The binding site on the 2',5' RNA ligase from Micrococcaceae poses a mixed chemical problem: charged side chains, hydroxyl groups and exposed backbone lie among small nonpolar patches, and a binder must cover them without leaving polar groups unpaired. The candidates below are ranked variants of an 81-residue helical minibinder. Nothing here is measured, since all structures and effects on binding are computed.

Target sequence: MRSIELVFDDDTESAVRADWVRLAEAGLPSLAGHTGASNRPHLTLAAGAELFVPPLHAFEGALPLSVDFSGVQVFAAGRDKYVLARSVVLTTPLRKVHQRLHREIGGAVPQTLPGAWTPHVTLARRLTGEQLGKAMDLLDLRLGGTIVAARLWDSTTRSVTGL

Starting binder: LTEAEREENREMADAQMYQAGDLGISLESLIPYMTDDERAEMARILDALETNPELSKEEFQELVERRADIMNRANRRQFAQ

A model of the two together, with the target as the first chain:
Amino acid sequence: MRSIELVFDDDTESAVRADWVRLAEAGLPSLAGHTGASNRPHLTLAAGAELFVPPLHAFEGALPLSVDFSGVQVFAAGRDKYVLARSVVLTTPLRKVHQRLHREIGGAVPQTLPGAWTPHVTLARRLTGEQLGKAMDLLDLRLGGTIVAARLWDSTTRSVTGL
Amino acid sequence: LTEAEREENREMADAQMYQAGDLGISLESLIPYMTDDERAEMARILDALETNPELSKEEFQELVERRADIMNRANRRQFAQ
Repeated sequence: MRSIELVFDDDTESAVRADWVRLAEAGLPSLAGHTGASNRPHLTLAAGAELFVPPLHAFEGALPLSVDFSGVQVFAAGRDKYVLARSVVLTTPLRKVHQRLHREIGGAVPQTLPGAWTPHVTLARRLTGEQLGKAMDLLDLRLGGTIVAARLWDSTTRSVTGL
Repeated sequence: LTEAEREENREMADAQMYQAGDLGISLESLIPYMTDDERAEMARILDALETNPELSKEEFQELVERRADIMNRANRRQFAQ
């Protein structure tokens, strides 16, 4: 599967990695345990098994952008298993970049399309409901930062390409 | 396979599942949208990836790709309802 992802400046990345560390130090599931070189805090704009990515114009003059994290999202991941993520505020500049991107690409999964997309940055996978309760005690739910770049991630080849 | 090669295979398989999880997509949430044949094939794929240390790199990659294909088809069916 390929994904187009936004990444953050050093300060913002460090803040999200600190979330990962706090969860891991509390004995909770965390992305801090994921050892891949591509393992960075990121915001997915588009993903798909057959994602068509021509030369892109959507990011021209659009970055850097402010980002605001204003709470959490939880996704179901099976019986009593959840994904925990920071919710990203869908500001007008971010919405416009996302819309422009989807006019240029094809083959994206429905969850990343305009109208269905809920922007977020994942913190942990496969938490139980009890573990989610513990995680809420460890997070400051408001955080601000800066988006600085876009990348193409390919999980089949485990390759990253700057966009 | 060497220990390093087995770890590389696990990282590849994990990266694809990690990426799906990032989107709120889980194997468990897609099961209702698989065909009976796809569920049976998925069970065989998951067993092989977990329990067969003698898979070649190519065989392992083919199974990971097939897992992704079944999941993608199931995900499309979920959103076609």

Each candidate is compared with the parent sequence, the best design up to that point. Mutations are always in the binder.

## Candidate 1: position 21

Glycine 21, in the first helix and only grazing target Val83 and Arg125, is mutated to aspartate. The mutation is predicted to strengthen binding and is carried forward. Asp21 rests against both residues and forms a salt bridge with Arg125, the likely source of the gain.

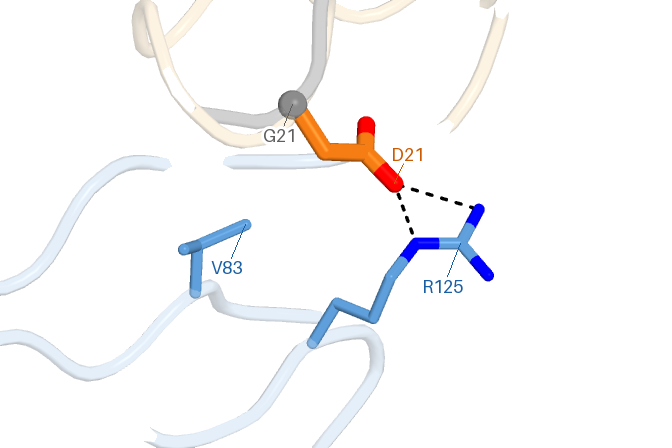
Glycine 21 to aspartate beside target Val83 and Arg125, with the old residue gray, the new one orange and target residues blue. These views use one predicted model apiece and draw its polar contacts as dashes; some don't hold up in repeat predictions, and the text doesn't count them.

## Candidate 2: positions 21 and 79

Aspartate 21, paired with target Arg125, returns to glycine, and phenylalanine 79, lying against target Pro110 and Gln111, changes to tyrosine. The candidate comes out behind in the prediction. Tyr79 keeps the same contacts, so the lost salt bridge is the likelier cause.

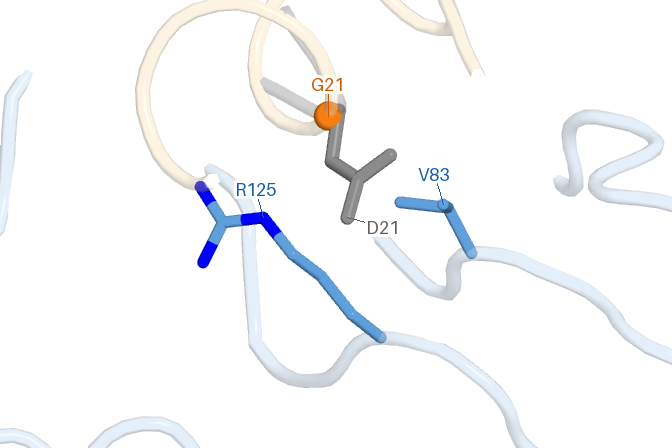
Aspartate 21 to glycine, with target Val83 and Arg125.

## Candidate 3: position 22

Aspartate 22 to leucine replaces a side chain that hydrogen-bonds to target His42, Thr44 and Thr122 but lies near target Glu5. Predicted binding is about the same, and the parent sequence stays. Leu22 contacts Thr122 and keeps a backbone bond to target His120. Relief of charge repulsion may offset the lost hydrogen bonds.

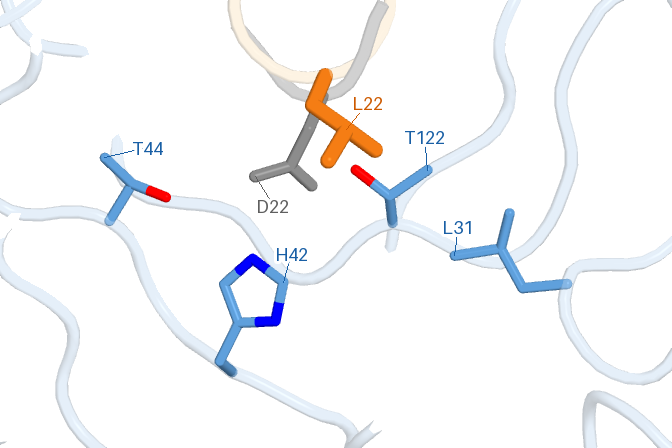
Aspartate 22 to leucine, with target His42, Thr44 and Thr122.

## Candidate 4: positions 8 and 79

Glutamate 8, salt-bridged to target Arg158, changes to valine, and phenylalanine 79, on target Pro110 and Gln111, to serine. This candidate is expected to be a far weaker binder. It cannot be placed reliably on the target, so contacts offer no explanation.

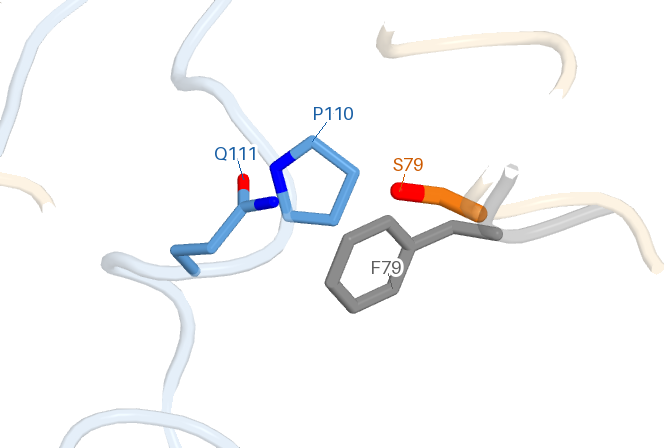
Phenylalanine 79 to serine, with target Pro110 and Gln111.

## Candidate 5: positions 11 and 25

Glutamate 11, also paired with target Arg158, changes to tyrosine, and isoleucine 25, a loop residue touching target Gln111, to leucine. Together they are expected to reduce affinity sharply. The modelled complex is too uncertain to show why.

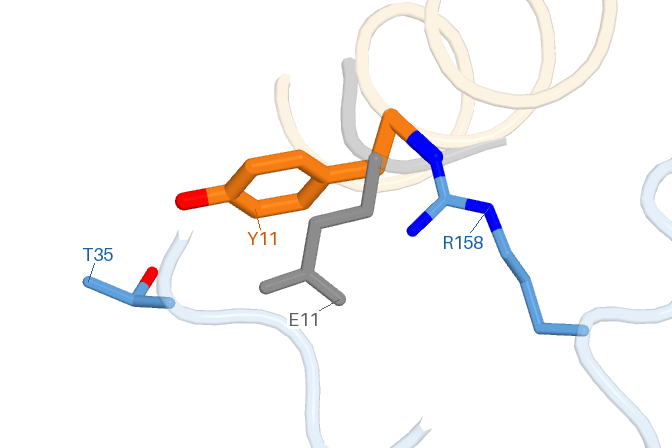
Glutamate 11 to tyrosine, with target Thr35 and Arg158.

## Candidate 6: positions 18 and 69

Tyrosine 18, against target Leu31, His34 and Arg125, changes to aspartate. Aspartate 69, in the fourth helix and without a steady partner, changes to valine. The pair is computed to be highly favorable and enters the parent sequence.

Binder Asp18 and Asp22 now form salt bridges with target Arg125, taking over from binder Asp21, while Val69 meets target Glu50. Surrounding the arginine with acids and removing an acid near the glutamate could both contribute.

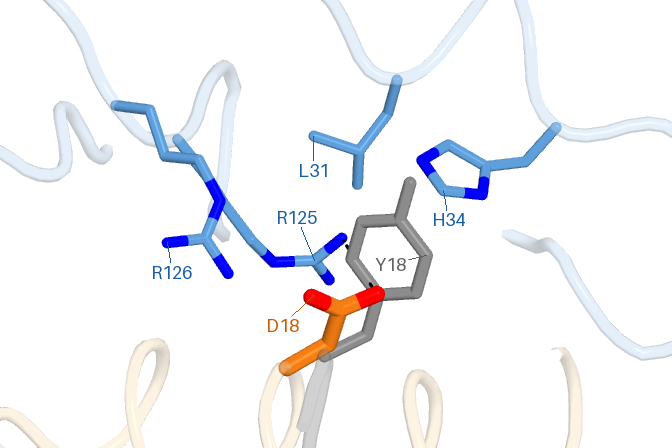
Tyrosine 18 to aspartate, with target Leu31, His34 and Arg125.

## Candidate 7: positions 12 and 20

Methionine 12, touching target Thr156, changes to isoleucine, and alanine 20, scarcely reaching target Met1, to leucine. The mutations are expected to enhance affinity, and both are kept. Ile12 contacts target Thr156 and Arg158, and Leu20 settles against Met1. Fuller nonpolar packing probably helps, although the two contributions cannot be separated.

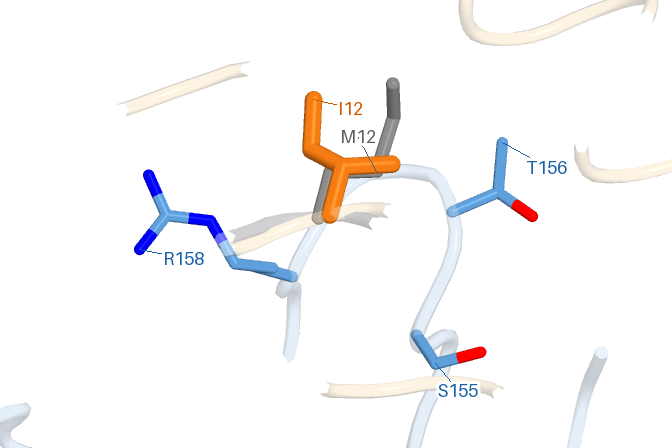
Methionine 12 to isoleucine, with target Thr156 and Arg158.

## Candidate 8: positions 22 and 72

Aspartate 22, now bonded to target Arg125 and Thr122, changes to glutamine, and asparagine 72, bonded to the backbone of target Ala49, to glutamate. The candidate falls far behind in the prediction. Gln22 bonds to target His42 but loses the salt bridge, while Glu72 keeps the Ala49 bond and adds contacts with target Gly48 and Val109. Either change in charge could be responsible.

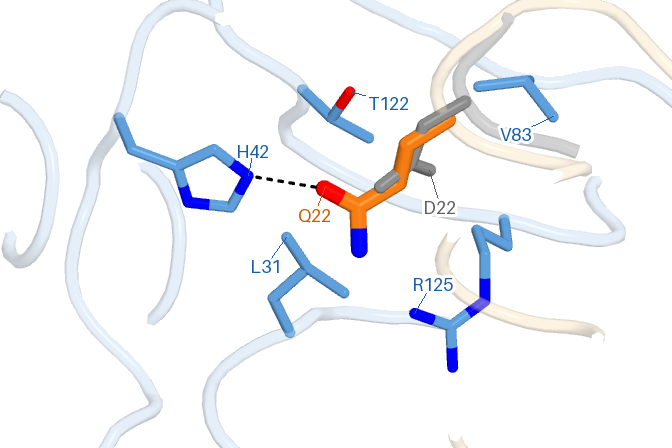
Aspartate 22 to glutamine, with target His42, Thr122 and Arg125.

## Candidate 9: position 19

Glutamine 19, which hydrogen-bonds to target Ser3, Ser155 and the Met1 backbone, changes to proline. This is predicted to weaken binding. Pro19 touches target Met1 and Ala47 but makes none of those bonds, which probably explains the decline; proline may also strain the helix.

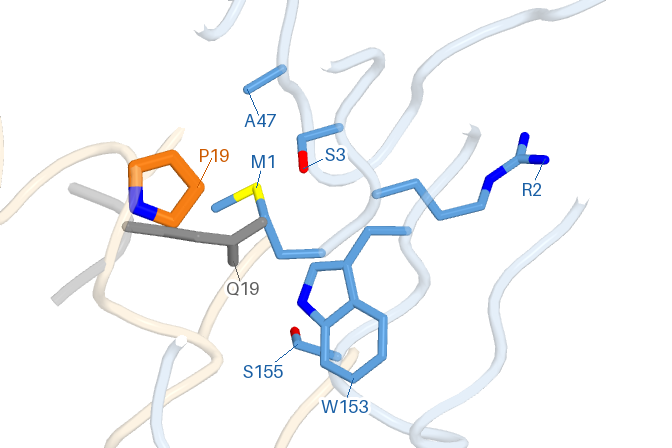
Glutamine 19 to proline, with target Met1, Ser3, Ala47 and Ser155.

## Candidate 10: positions 12 and 18

Isoleucine 12, on target Thr156 and Arg158, and aspartate 18, paired with target Arg125, both change to tryptophan. A much weaker binder is expected. Trp12 bonds to the target backbone and Trp18 covers target Leu31, His34 and Arg125, but binder positions 18 and 22 both lose their salt bridges. A restored bridge from binder Asp21 apparently cannot compensate.

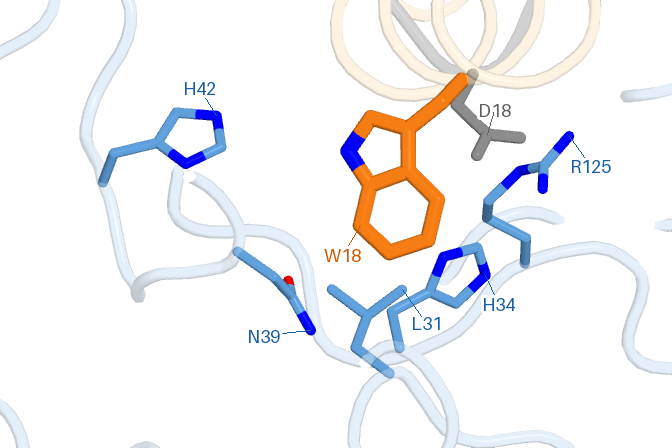
Aspartate 18 to tryptophan, with target Leu31, His34 and Arg125.

## Candidate 11: position 65

Glutamate 65, touching target Thr156 near the like-charged Asp154, is shortened to aspartate. Expected affinity hardly changes, and the parent sequence stands. Asp65 avoids the close charge and hydrogen-bonds to Thr156, without evident benefit.

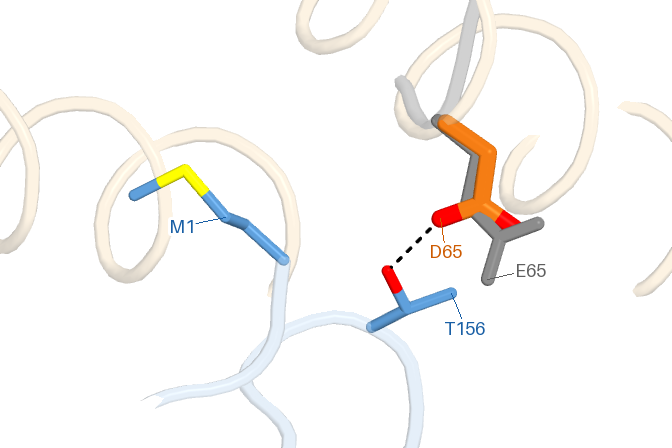
Glutamate 65 to aspartate, with target Met1 and Thr156.

## Candidate 12: position 22

Aspartate 22, the partner of target Arg125 and Thr122, changes to histidine. The mutation is computed to be unfavorable. His22 keeps the hydrogen bonds but not the salt bridge, which binder Asp21 regains. The charge at 22 seems to matter once it engages Arg125, which it does not in the parent sequence that tolerates leucine.

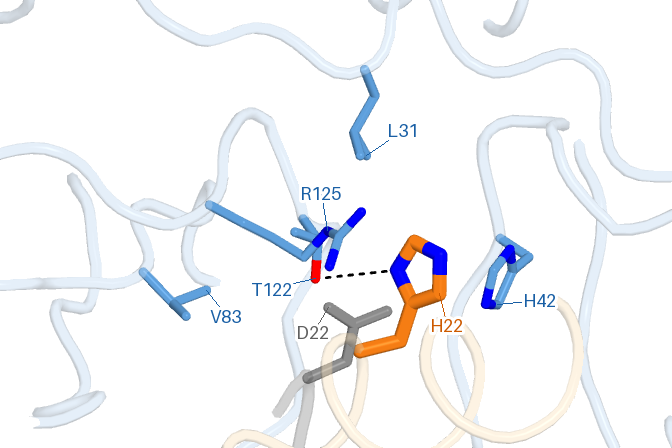
Aspartate 22 to histidine, with target His42, Thr122 and Arg125.

## Candidate 13: positions 68 and 76

Alanine 68, just brushing target Met1 and Ala49, changes to methionine, and arginine 76, bonded to the backbone of target Gly107 and Ala108, to leucine. Binding is predicted to weaken greatly. Met68 packs more fully, but Leu76 retains only a contact with target Pro110, and binder Gln19 loses its bond to Met1. The missing hydrogen bonds plausibly outweigh the added packing.

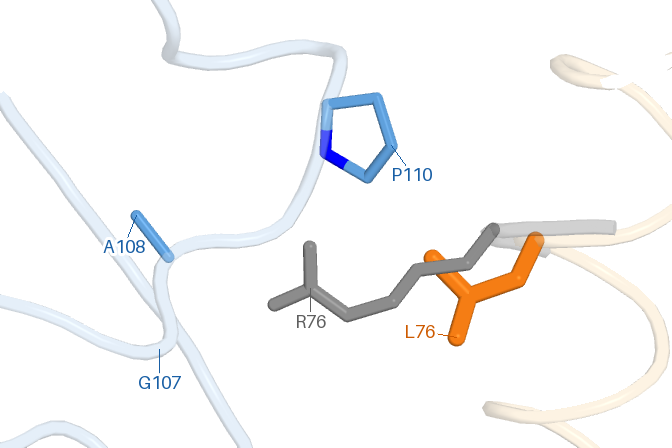
Arginine 76 to leucine, with target Gly107, Ala108 and Pro110.

## Candidate 14: positions 16 and 26

Glutamine 16, in slight contact with target Met1, Ser155 and Thr156, changes to proline, and serine 26, now without a steady partner, to aspartate. The prediction is roughly level, and neither is kept. Both new residues only skim the target, which may explain the tolerance.

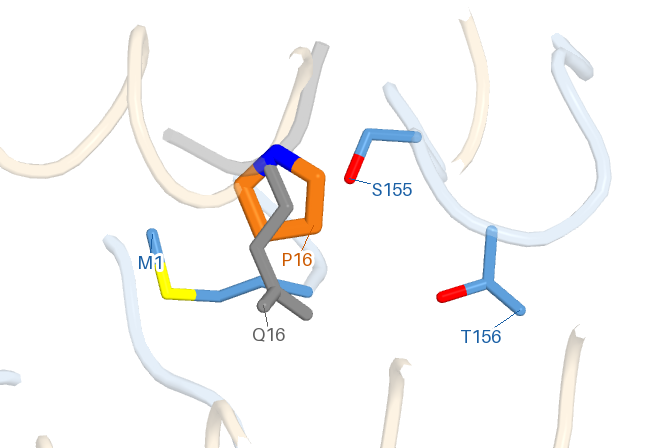
Glutamine 16 to proline, with target Met1, Ser155 and Thr156.

## Candidate 15: positions 19 and 75

Glutamine 19, bonded to target Met1, Ser3 and Ser155, changes to histidine, and asparagine 75, bonded to target Gln111, to alanine. A large reduction in affinity is expected. His19 fits among the same neighbors but bonds only to Ser3, and Ala75 loses hold of Gln111. Polar losses at both sites may contribute.

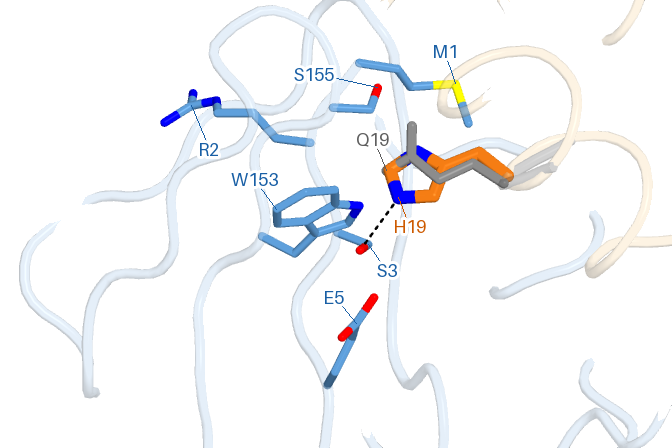
Glutamine 19 to histidine, with target Met1, Ser3, Trp153 and Ser155.

## Candidate 16: position 79

Phenylalanine 79, on target Pro110 and Gln111, changes to methionine. The mutation is computed to be neutral and is not adopted. Met79 covers the same residues, suggesting that nonpolar bulk suffices without a ring.

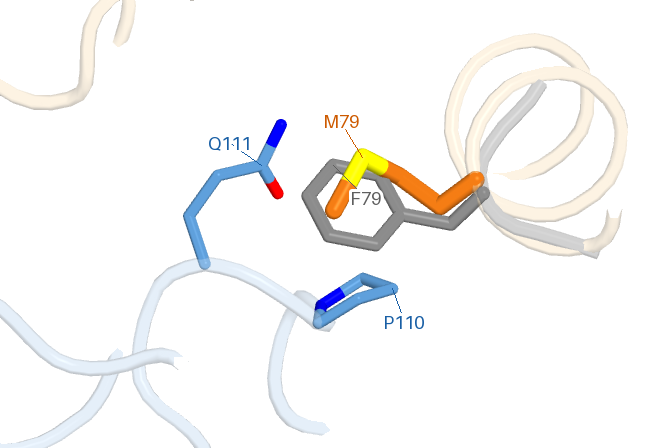
Phenylalanine 79 to methionine, with target Pro110 and Gln111.

## Candidate 17: positions 12 and 22

Isoleucine 12, against target Thr156 and Arg158, changes to tyrosine, and aspartate 22, bonded to target Thr122 and Arg125, to glycine. The prediction puts this candidate far behind. Tyr12 keeps the same partners, whereas Gly22 retains only the backbone bond to target His120. Loss of the carboxylate and a more flexible helix are plausible causes, though the tyrosine may contribute.

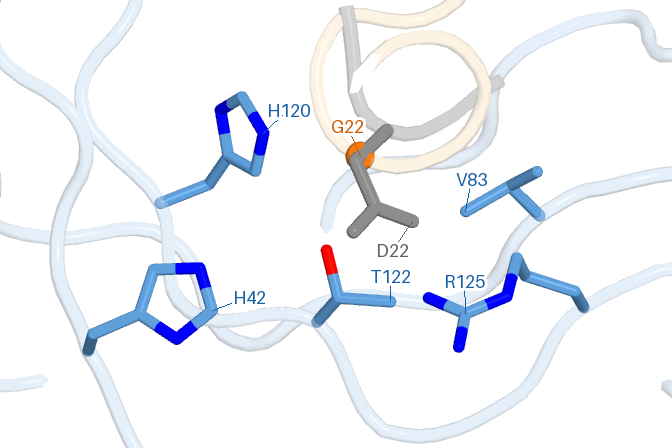
Aspartate 22 to glycine, with target His120, Thr122 and Arg125.

## What the predictions favor

Candidate 7 is the best overall and is expected to be a far stronger binder than the start. It carries the new residues Ile12, Asp18, Leu20, Asp21 and Val69.

Final binder: LTEAEREENREIADAQMDQLDDLGISLESLIPYMTDDERAEMARILDALETNPELSKEEFQELVERRAVIMNRANRRQFAQ

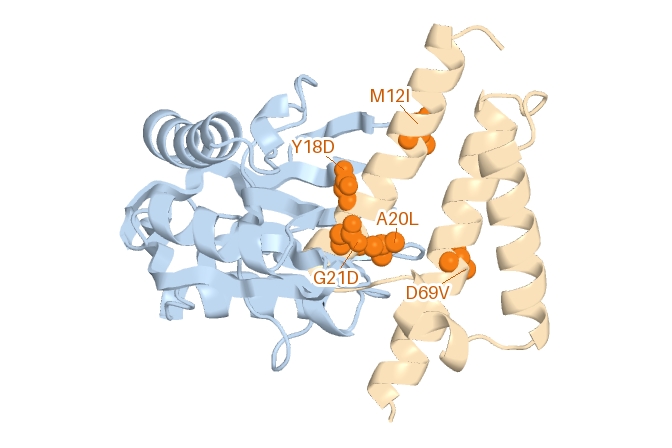
The final complex, with the target pale blue, the binder pale orange and side chains that differ from the start as orange spheres.

On the binder's first helix, the predictions favor aspartates at 18 and 22 facing target Arg125, and glutamine at 19 to bond with target Met1, Ser3 and Ser155. Aliphatic residues at 12 and 20 supply packing, while Glu11 pairs with target Arg158.

On the fourth helix, they favor valine at 69 beside target Glu50, hydrogen-bonding side chains at 72, 75 and 76, and a large nonpolar residue at 79 over target Pro110. Support for positions 11, 12, 18, 20 and 69 to 76 comes only from paired mutations.

The predictions argue against disrupting the salt bridges to target Arg125, or trading hydrogen bonds at binder positions 19 and 76 for packing alone.